Side-chain swaps in a minibinder against an AbiV family abortive infection protein

The binder covers a mostly helical surface of its target, an AbiV family abortive infection protein from Pseudomonadota. On this surface, leucines, a methionine and aromatic residues form a nonpolar patch, with acidic, basic and amide side chains alongside. The binder has 63 residues arranged in four helices.

Target sequence: MPETISKVDAARRQIDTAIDLYFDDSDALSSYTLAYAGLKVLLDIYPHHQGDGFDTQIDDLLGKEGWRHLSGIGNFLKHADRDPTGVLETFDPESAYMVLGLATLLFRRITGEFSRKMQALDYWTELNAADALGIPEMDGNPDRAAACKQIIDNMNAAPRHVRMAFARTQYQYFLANVERLEAEVEAAQQSGRPLQEILDQAFSGPLWEQFKQIKASERIKN

Starting binder: MKKNITFEELQELMKSGKSPLEGLLNIAIYLKKNGIKKDSSVFEKIVKKLKKKGPSAFIKFFF

Here is the predicted structure of the unmutated complex.
Amino acid sequence: MPETISKVDAARRQIDTAIDLYFDDSDALSSYTLAYAGLKVLLDIYPHHQGDGFDTQIDDLLGKEGWRHLSGIGNFLKHADRDPTGVLETFDPESAYMVLGLATLLFRRITGEFSRKMQALDYWTELNAADALGIPEMDGNPDRAAACKQIIDNMNAAPRHVRMAFARTQYQYFLANVERLEAEVEAAQQSGRPLQEILDQAFSGPLWEQFKQIKASERIKN
Amino acid sequence: MKKNITFEELQELMKSGKSPLEGLLNIAIYLKKNGIKKDSSVFEKIVKKLKKKGPSAFIKFFF
Repeated sequence: MPETISKVDAARRQIDTAIDLYFDDSDALSSYTLAYAGLKVLLDIYPHHQGDGFDTQIDDLLGKEGWRHLSGIGNFLKHADRDPTGVLETFDPESAYMVLGLATLLFRRITGEFSRKMQALDYWTELNAADALGIPEMDGNPDRAAACKQIIDNMNAAPRHVRMAFARTQYQYFLANVERLEAEVEAAQQSGRPLQEILDQAFSGPLWEQFKQIKASERIKN
Repeated sequence: MKKNITFEELQELMKSGKSPLEGLLNIAIYLKKNGIKKDSSVFEKIVKKLKKKGPSAFIKFFF
């Protein structure tokens, strides 16, 4: 069935699929390929949507070396006739994450929002960075902060395949629950229902996103 | 140009983004602006703290 697809929507579909592939941990090279295709679309159209210079800032940040690396992996499969005996000597599956991170930030700058799958990637980013950067304690709940740190410590100690199995469960939980949890927070704010029940339900799920939403609303403190 | 970066500064940069991904980008930009190189002890400490996870790859990619 034919359909009309904008460049922004095509990039969203490519990035969202690449995020699925990253968390499935089934083929990071395929994840990279789709993420790079989406990134290129967003970079190419960026000057037509924004005049803030973010694309130039990314270009300066990457430099020649960064662009060579990024495009070299992306072109490896697309242009096999240019280097028919070439190989990727080593492929780091977290290279897909790196491209996805850039594409996700560009997408939000163009459209004003993350997709749900981009939100999940951003949540996973917070969990992965929290311990290393001393993420602040959860406001008003030191027991949950300690439990969250223990989960992060366990994840950090695990080999990659175990860590990615955990990541996949958190990704699936986030996608299945984020809309319900957002609605429950909104309803609790309007009705004055205790937010602690929502926090208890979310403890094993996307803790950081729910914590940020609760803190931003300041319902616990008010 | 500042070469002695504290983790408190990195924490503030992480919080300064509208999202954790933007916070990581802000860290990368800050390191570049302060002339930190990938072979510096400061860069090695930050990458070691991020371990071999996605945020580590994200930061390292720009260097």

All structures and binding outcomes here are computed, and none has been checked by experiment. Each round applies one or more swaps to the parent sequence, meaning the best design so far. Swaps always refer to binder positions.

Round 1. The K18Q/L21K/L24K/L50F mutant should bind the target about as well as the parent sequence, but in a different pose. Binder Leu21 originally nestles among target Gly101, Thr104, Leu105, Leu121, Asp122 and Thr125, and binder Leu24 also touches that threonine. As lysines, the first forms a salt bridge with target Asp200 and the second lies against target Phe203 and Leu207. The tie therefore says little about whether the original site accepts charge, and the swaps are not kept.

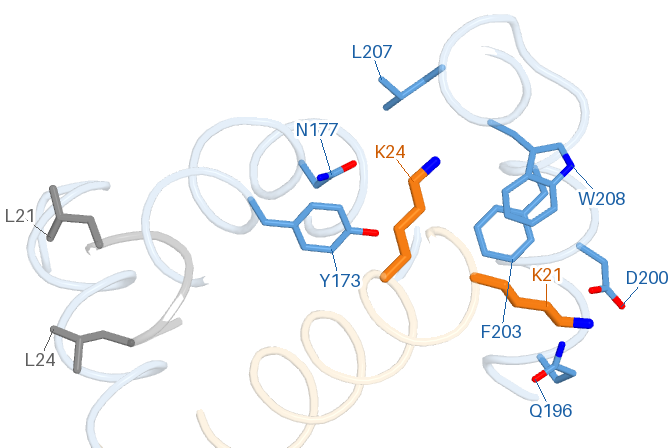
L21K and L24K near target Asp200, Phe203, Leu207 and Trp208, with the old binder laid onto the new pose (old side chains gray, new ones orange, target residues blue). The close-ups each come from a single predicted structure, whose polar contacts are dashed; the text goes by what most predictions agree on, which may be fewer bonds.

Round 2. In mutant K18L/L21W/A28V/K32R, predicted target binding is diminished. Binder Trp21 reaches target Tyr97 but gives up Thr104, Leu105 and Leu121, suggesting that the indole is too large for the leucine's niche. Binder Leu18 gains contact with target Arg108, while at target Leu61 the binder's Val28 only grazes and its Arg32 keeps the lysine's backbone hydrogen bond. No single swap can be blamed.

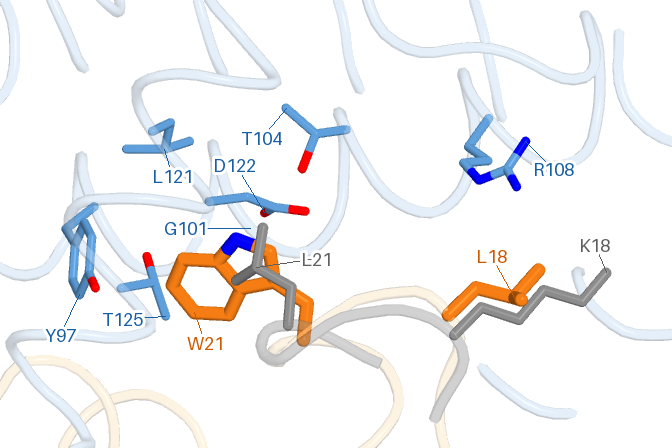
L21W and K18L with target Tyr97, Gly101, Arg108, Asp122 and Thr125.

Round 3. Computed affinity following K51G turns out higher. Binder Lys51, in the loop before helix 4, rests on target Asn156, which the glycine hardly reaches. Losing a contact does not explain a gain, though glycine may let the loop adopt a more favorable backbone shape. K51G joins the parent sequence.

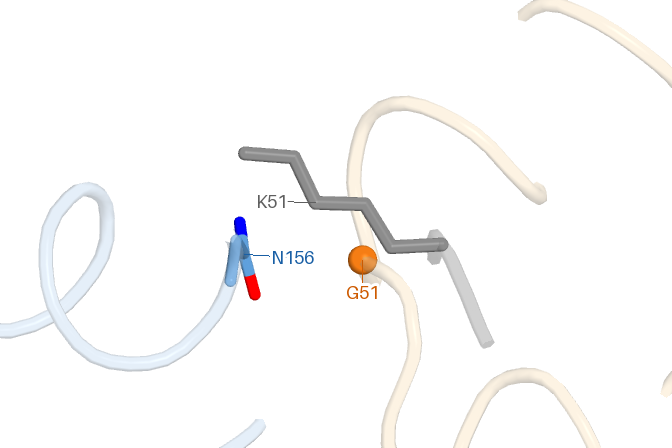
K51G beside target Asn156.

Round 4. With K45E, the binder is predicted to bind the target about as before. Neither side chain at this helix 3 position makes lasting contact with the target, which probably explains why reversing the charge matters so little. The parent sequence keeps Lys45.

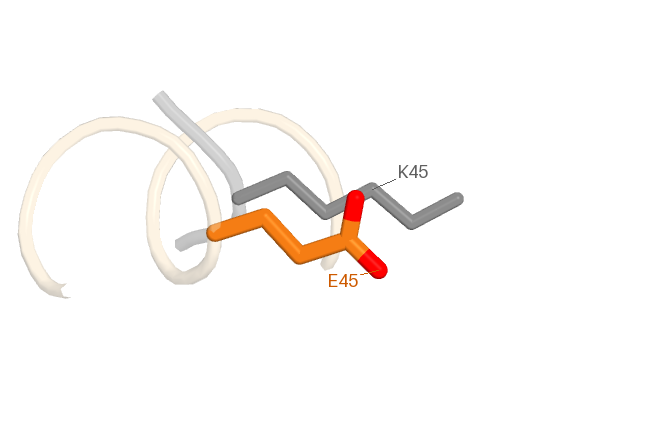
K45E, with no target residue near enough to draw.

Round 5. F61L appears to have little effect on predicted binding. Binder Phe61, on helix 4, contacts target Leu62, His69, Leu70 and Met98. The leucine exchanges target His69 for Leu102 and retains the rest, so a smaller nonpolar side chain seems sufficient here. The swap is not carried forward.

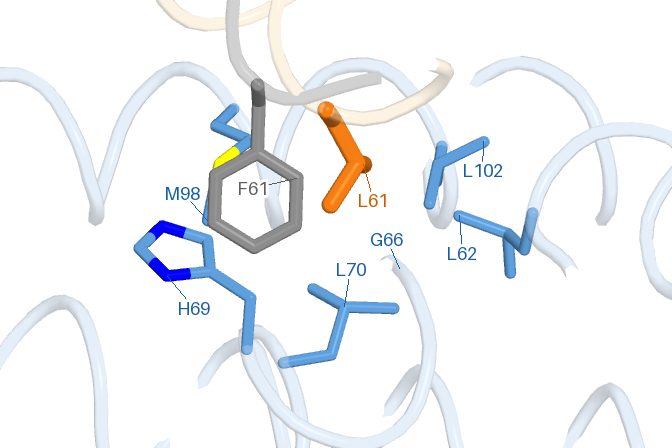
F61L among target Leu62, His69, Leu70, Met98 and Leu102.

Round 6. The S19W/K53L/G54I/F61Y mutant is expected to bind far less avidly than the parent sequence. No reliable pose emerges, so its contacts are unknown. The swaps remove binder Ser19, which hydrogen-bonds to target Asp122, and binder Lys53, which bonds to target Asn128 and Asn156. They also add bulk at a loop glycine and a hydroxyl to a ring in largely nonpolar surroundings. This round cannot separate those effects.

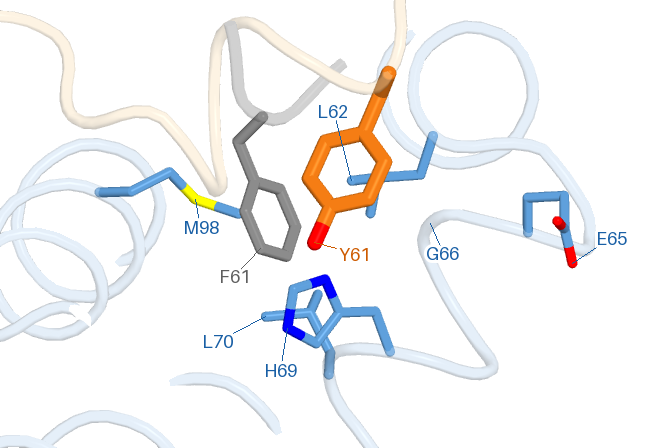
F61Y, with the variant laid onto the earlier pose, near target Leu62, His69, Leu70 and Met98.

Round 7. In mutant S19K/L25E/K53A/F62I, modelled binding is greatly diminished, and the binder cannot be placed with confidence. In the parent sequence, Leu25 on helix 2 lies against target Phe54 and Leu105, and binder Phe62 on helix 4 meets target Leu61, Leu62 and Leu102. Burying a glutamate in that oily patch is a plausible cost, although the reshaped position 62 and the two loop swaps may also contribute.

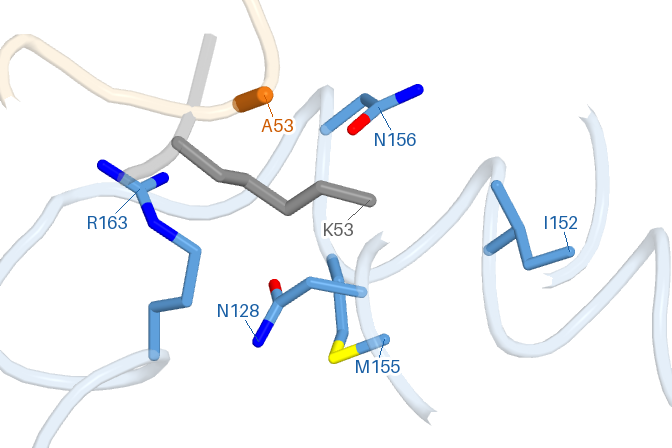
K53A, with the variant laid onto the earlier pose, near target Asn128, Asn156 and Arg163.

Round 8. Predicted affinity following G54I turns out much lower. Binder Gly54, just before helix 4, only brushes target Glu94 and Tyr97. Isoleucine presses against target Tyr97, Trp124 and Asn128, but the neighboring binder residues Lys52 and Lys53 lose their hydrogen bonds to target Arg163 and Asn128, respectively. The branched side chain probably distorts the loop, costing more than its added contact returns.

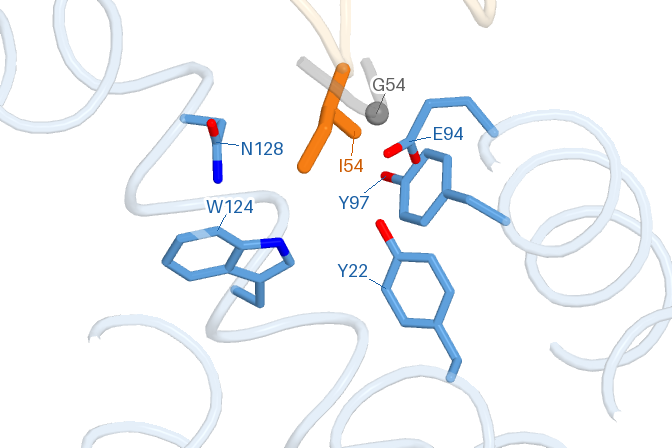
G54I with target Glu94, Tyr97, Trp124 and Asn128.

Round 9. Carrying S19Y, the binder is predicted to bind far less readily. Binder Ser19, in the loop leading into helix 2, touches target Phe114 and hydrogen-bonds to Asp122. With tyrosine the binder takes a different pose, and the ring lies on target Ile151 and Phe166. The original site may lack room for a large residue, which would also fit the tryptophan and lysine variants of rounds 6 and 7.

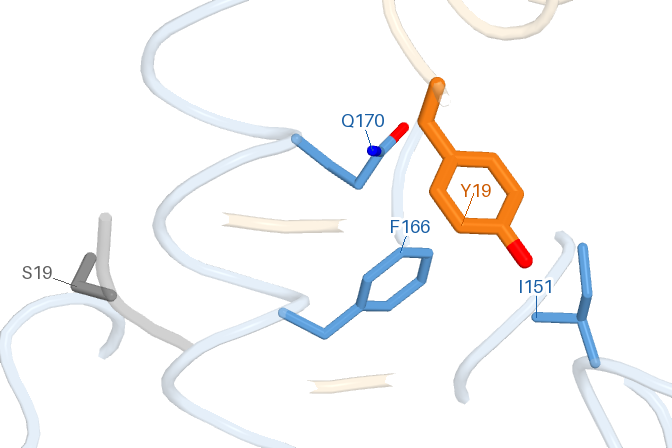
S19Y, with the old binder laid onto the new pose, near target Ile151, Phe166 and Gln170.

Round 10. L21Y appears to impair modelled binding severely. The tyrosine, on helix 2, still contacts target Gly101, Leu105 and Leu121 and adds a hydrogen bond to the backbone of Tyr97. However, the binder shifts, separating its Ser19, Glu22 and Leu24 from target Asp122, Arg108 and Thr125, respectively. As with tryptophan, an aromatic ring seems too bulky for this niche.

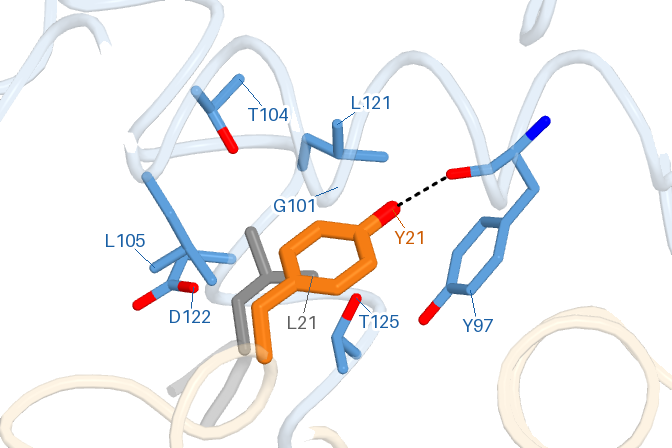
L21Y among target Tyr97, Gly101, Leu105, Leu121 and Asp122.

Round 11. The F58L mutant is expected to bind far less avidly than the parent sequence. Binder Phe58, on helix 4, spans target Tyr97, Met98, Gly101 and Leu102, whereas leucine reaches only Tyr97 and Met98. A glycine leaves a hollow on a helix surface, and the flat ring probably fills the one at target Gly101. The same substitution is tolerated at binder position 61, so its cost depends on the site.

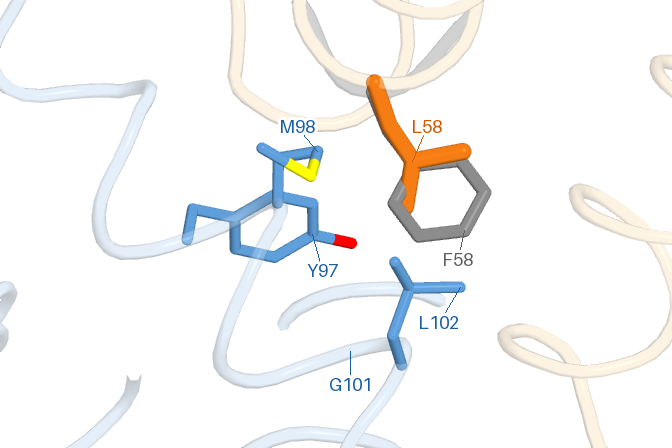
F58L against target Tyr97, Met98, Gly101 and Leu102.

Round 12. In mutant P55D, predicted binding is diminished. Binder Pro55 begins helix 4 and rests on target Tyr97 and Asn128. Aspartate makes hydrogen bonds to target Tyr97 and the backbone of Ala129, but these may not repay the cost of stripping water from a carboxylate and losing proline's rigidity.

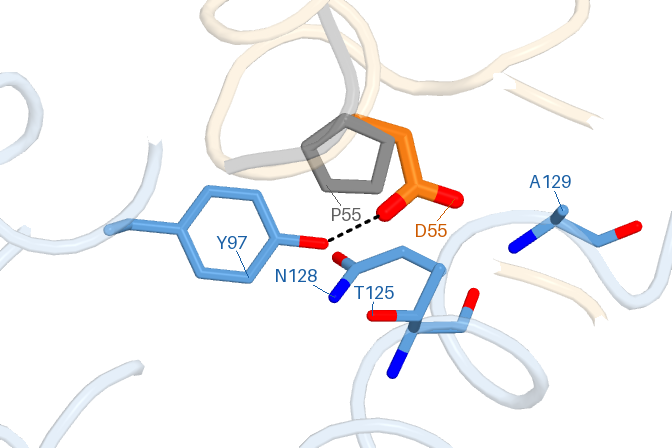
P55D with target Tyr97, Thr125, Asn128 and Ala129.

Round 13. Computed affinity following L21A/E22K/L50S/F62P turns out much lower, and no dependable pose is found. Each swap has a possible cost. Alanine underfills the niche of binder Leu21, and lysine puts a positive charge where binder Glu22 pairs with target arginine. Serine removes the leucine resting on target Ala129, and proline replaces a well-packed ring while probably disturbing helix 4. Their shares remain unresolved.

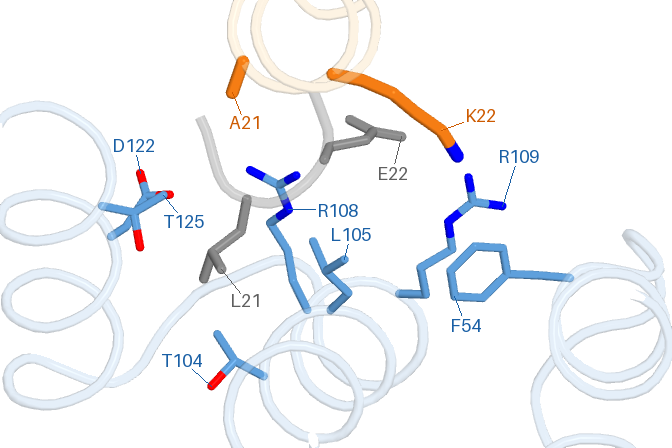
L21A and E22K, with the variant laid onto the earlier pose, near target Leu105, Arg108, Arg109 and Asp122.

Round 14. With L25Y, the binder is predicted to bind far less readily. Binder Leu25 sits against target Phe54 and Leu105, but the tyrosine ends up beside target Met138, Arg144 and Phe203 as the pose shifts. Binder Phe61 also parts from target Leu62, His69 and Leu70. The original patch apparently cannot accommodate a larger side chain with a polar tip.

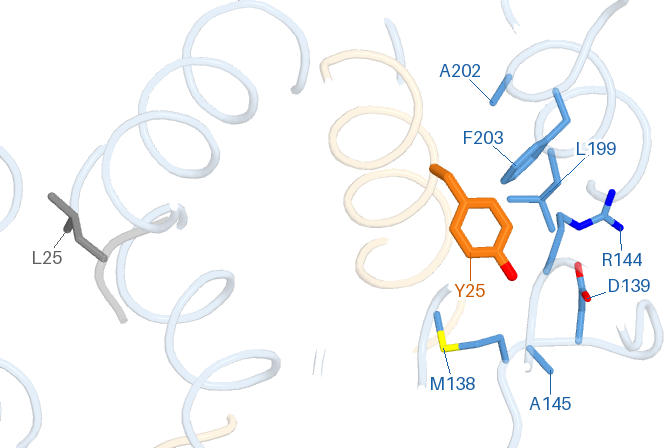
L25Y, with the old binder laid onto the new pose, near target Met138, Arg144 and Phe203.

Round 15. K15N/L25M/L50I/F62L appears to impair predicted binding. Binder Asn15, on helix 1, trades target Met138 for a backbone hydrogen bond to Leu133, and binder Met25 adds target Leu61 to the leucine's contacts. Binder Ile50, however, only skims target Ala129, and the leucine replacing binder Phe62 loses target Leu61, despite a new backbone bond to target Leu62. The loop's bonds to target Asn128 and Arg163 also disappear. Looser packing may be responsible, but no swap is isolated.

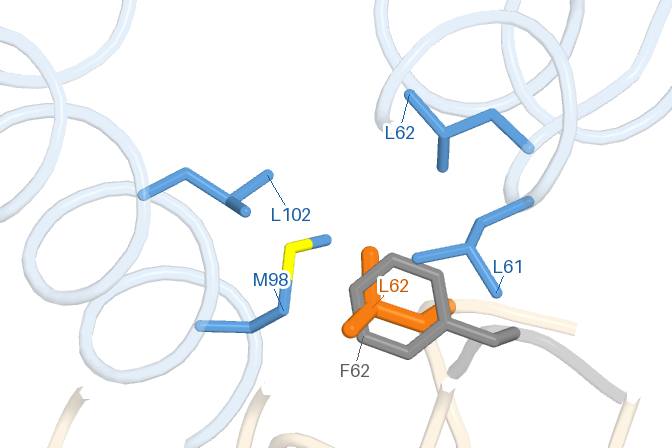
F62L with target Leu61, Leu62, Met98 and Leu102.

Round 16. The K53A mutant is expected to bind much as the parent sequence does. Hydrogen bonds from binder Lys53 to target Asn128 and Asn156 give way to an alanine contact with target Trp124. Meanwhile, binder Lys49 forms a salt bridge with target Asp131, and the backbone of binder Lys52 switches from target Arg163 to Asn156. These rearrangements may offset the loss. The swap is not kept.

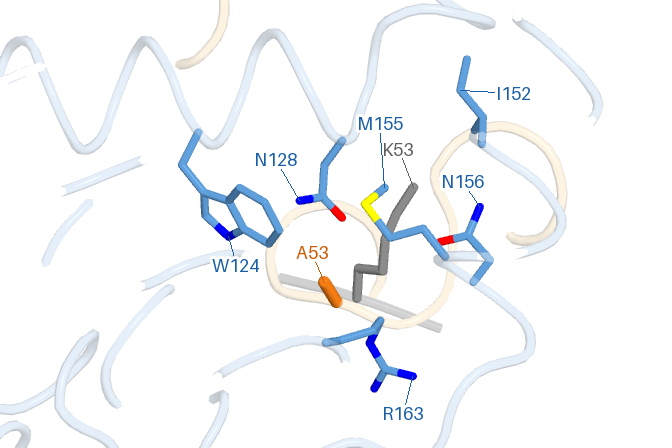
K53A with target Trp124, Asn128, Asn156 and Arg163.

Round 17. In mutant K15R/P20A/A28V/K53T, predicted binding is enhanced. Binder Arg15 leaves target Met138 to hydrogen-bond with the backbone of Leu133. Binder Ala20, at the start of helix 2, has the backbone NH that proline lacks and bonds to target Asp122, although binder Ser19 loses its own bond there. Binder Thr53 exchanges the lysine's hydrogen bonds for ones to target Trp124 and Arg163, and binder Lys49 pairs with target Asp131. Binder Val28 scarcely reaches target Leu61. The gain belongs to the set, and all four swaps enter the parent sequence.

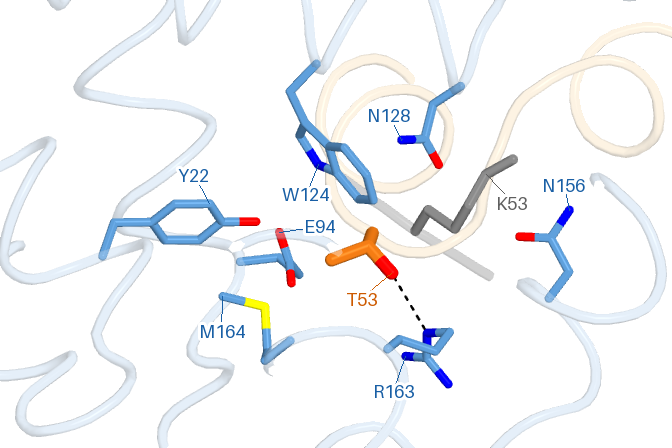
K53T with target Trp124, Asn128, Asn156 and Arg163.

Round 18. Computed affinity following S41P turns out essentially unchanged. Neither residue at this helix 3 position has a persistent target contact, and the loss of packing between binder Lys49 and target Asp131 has no evident cost. The parent sequence keeps Ser41.

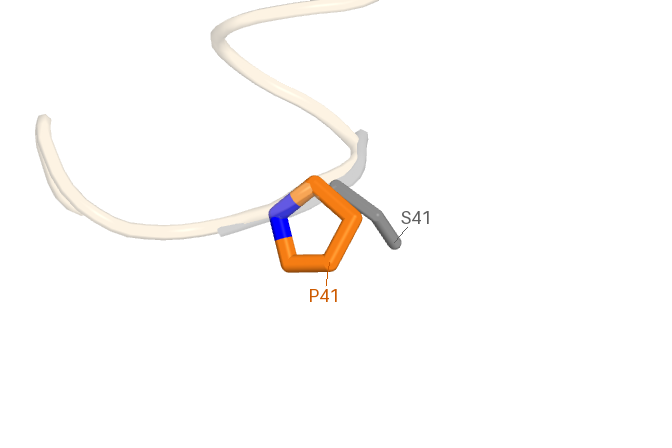
S41P, with no target residue near enough to draw.

The best design overall is that of round 17, which carries K15R, P20A, A28V, K51G and K53T. It is predicted to bind far better than the starting binder, and its interface is modelled with confidence.

Final binder: MKKNITFEELQELMRSGKSALEGLLNIVIYLKKNGIKKDSSVFEKIVKKLGKTGPSAFIKFFF

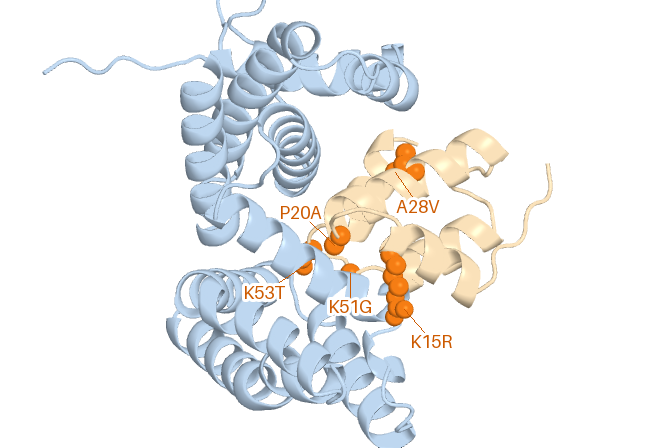
The whole final complex, with the target pale blue, the binder pale orange and the side chains that differ from the start as orange spheres.

Against this target, the predictions favor a closely fitted nonpolar core on binder helices 2 and 4. Binder Leu21 belongs between target Leu105, Leu121 and Thr125, binder Leu25 against target Phe54 and Leu105, and binder Phe58 across target Tyr97, Met98, Gly101 and Leu102. Binder position 61 accepts phenylalanine or leucine. Binder Phe62 extends this core and binder Glu22 pairs with target Arg109, and both seem worth retaining, though neither is tested alone.

Around the core, the predictions favor compact binder residues: Ser19, Gly51, Gly54 and Pro55. The binder's Arg15, Ala20, Val28 and Thr53 are favored as a group, while the swaps at positions 41 and 45, away from the target, make little difference. The changes to avoid are aromatic bulk at binder positions 19, 21 and 25, a smaller side chain at 58, a branched one at 54 and a negative charge at 55, even where they bring a new contact or hydrogen bond.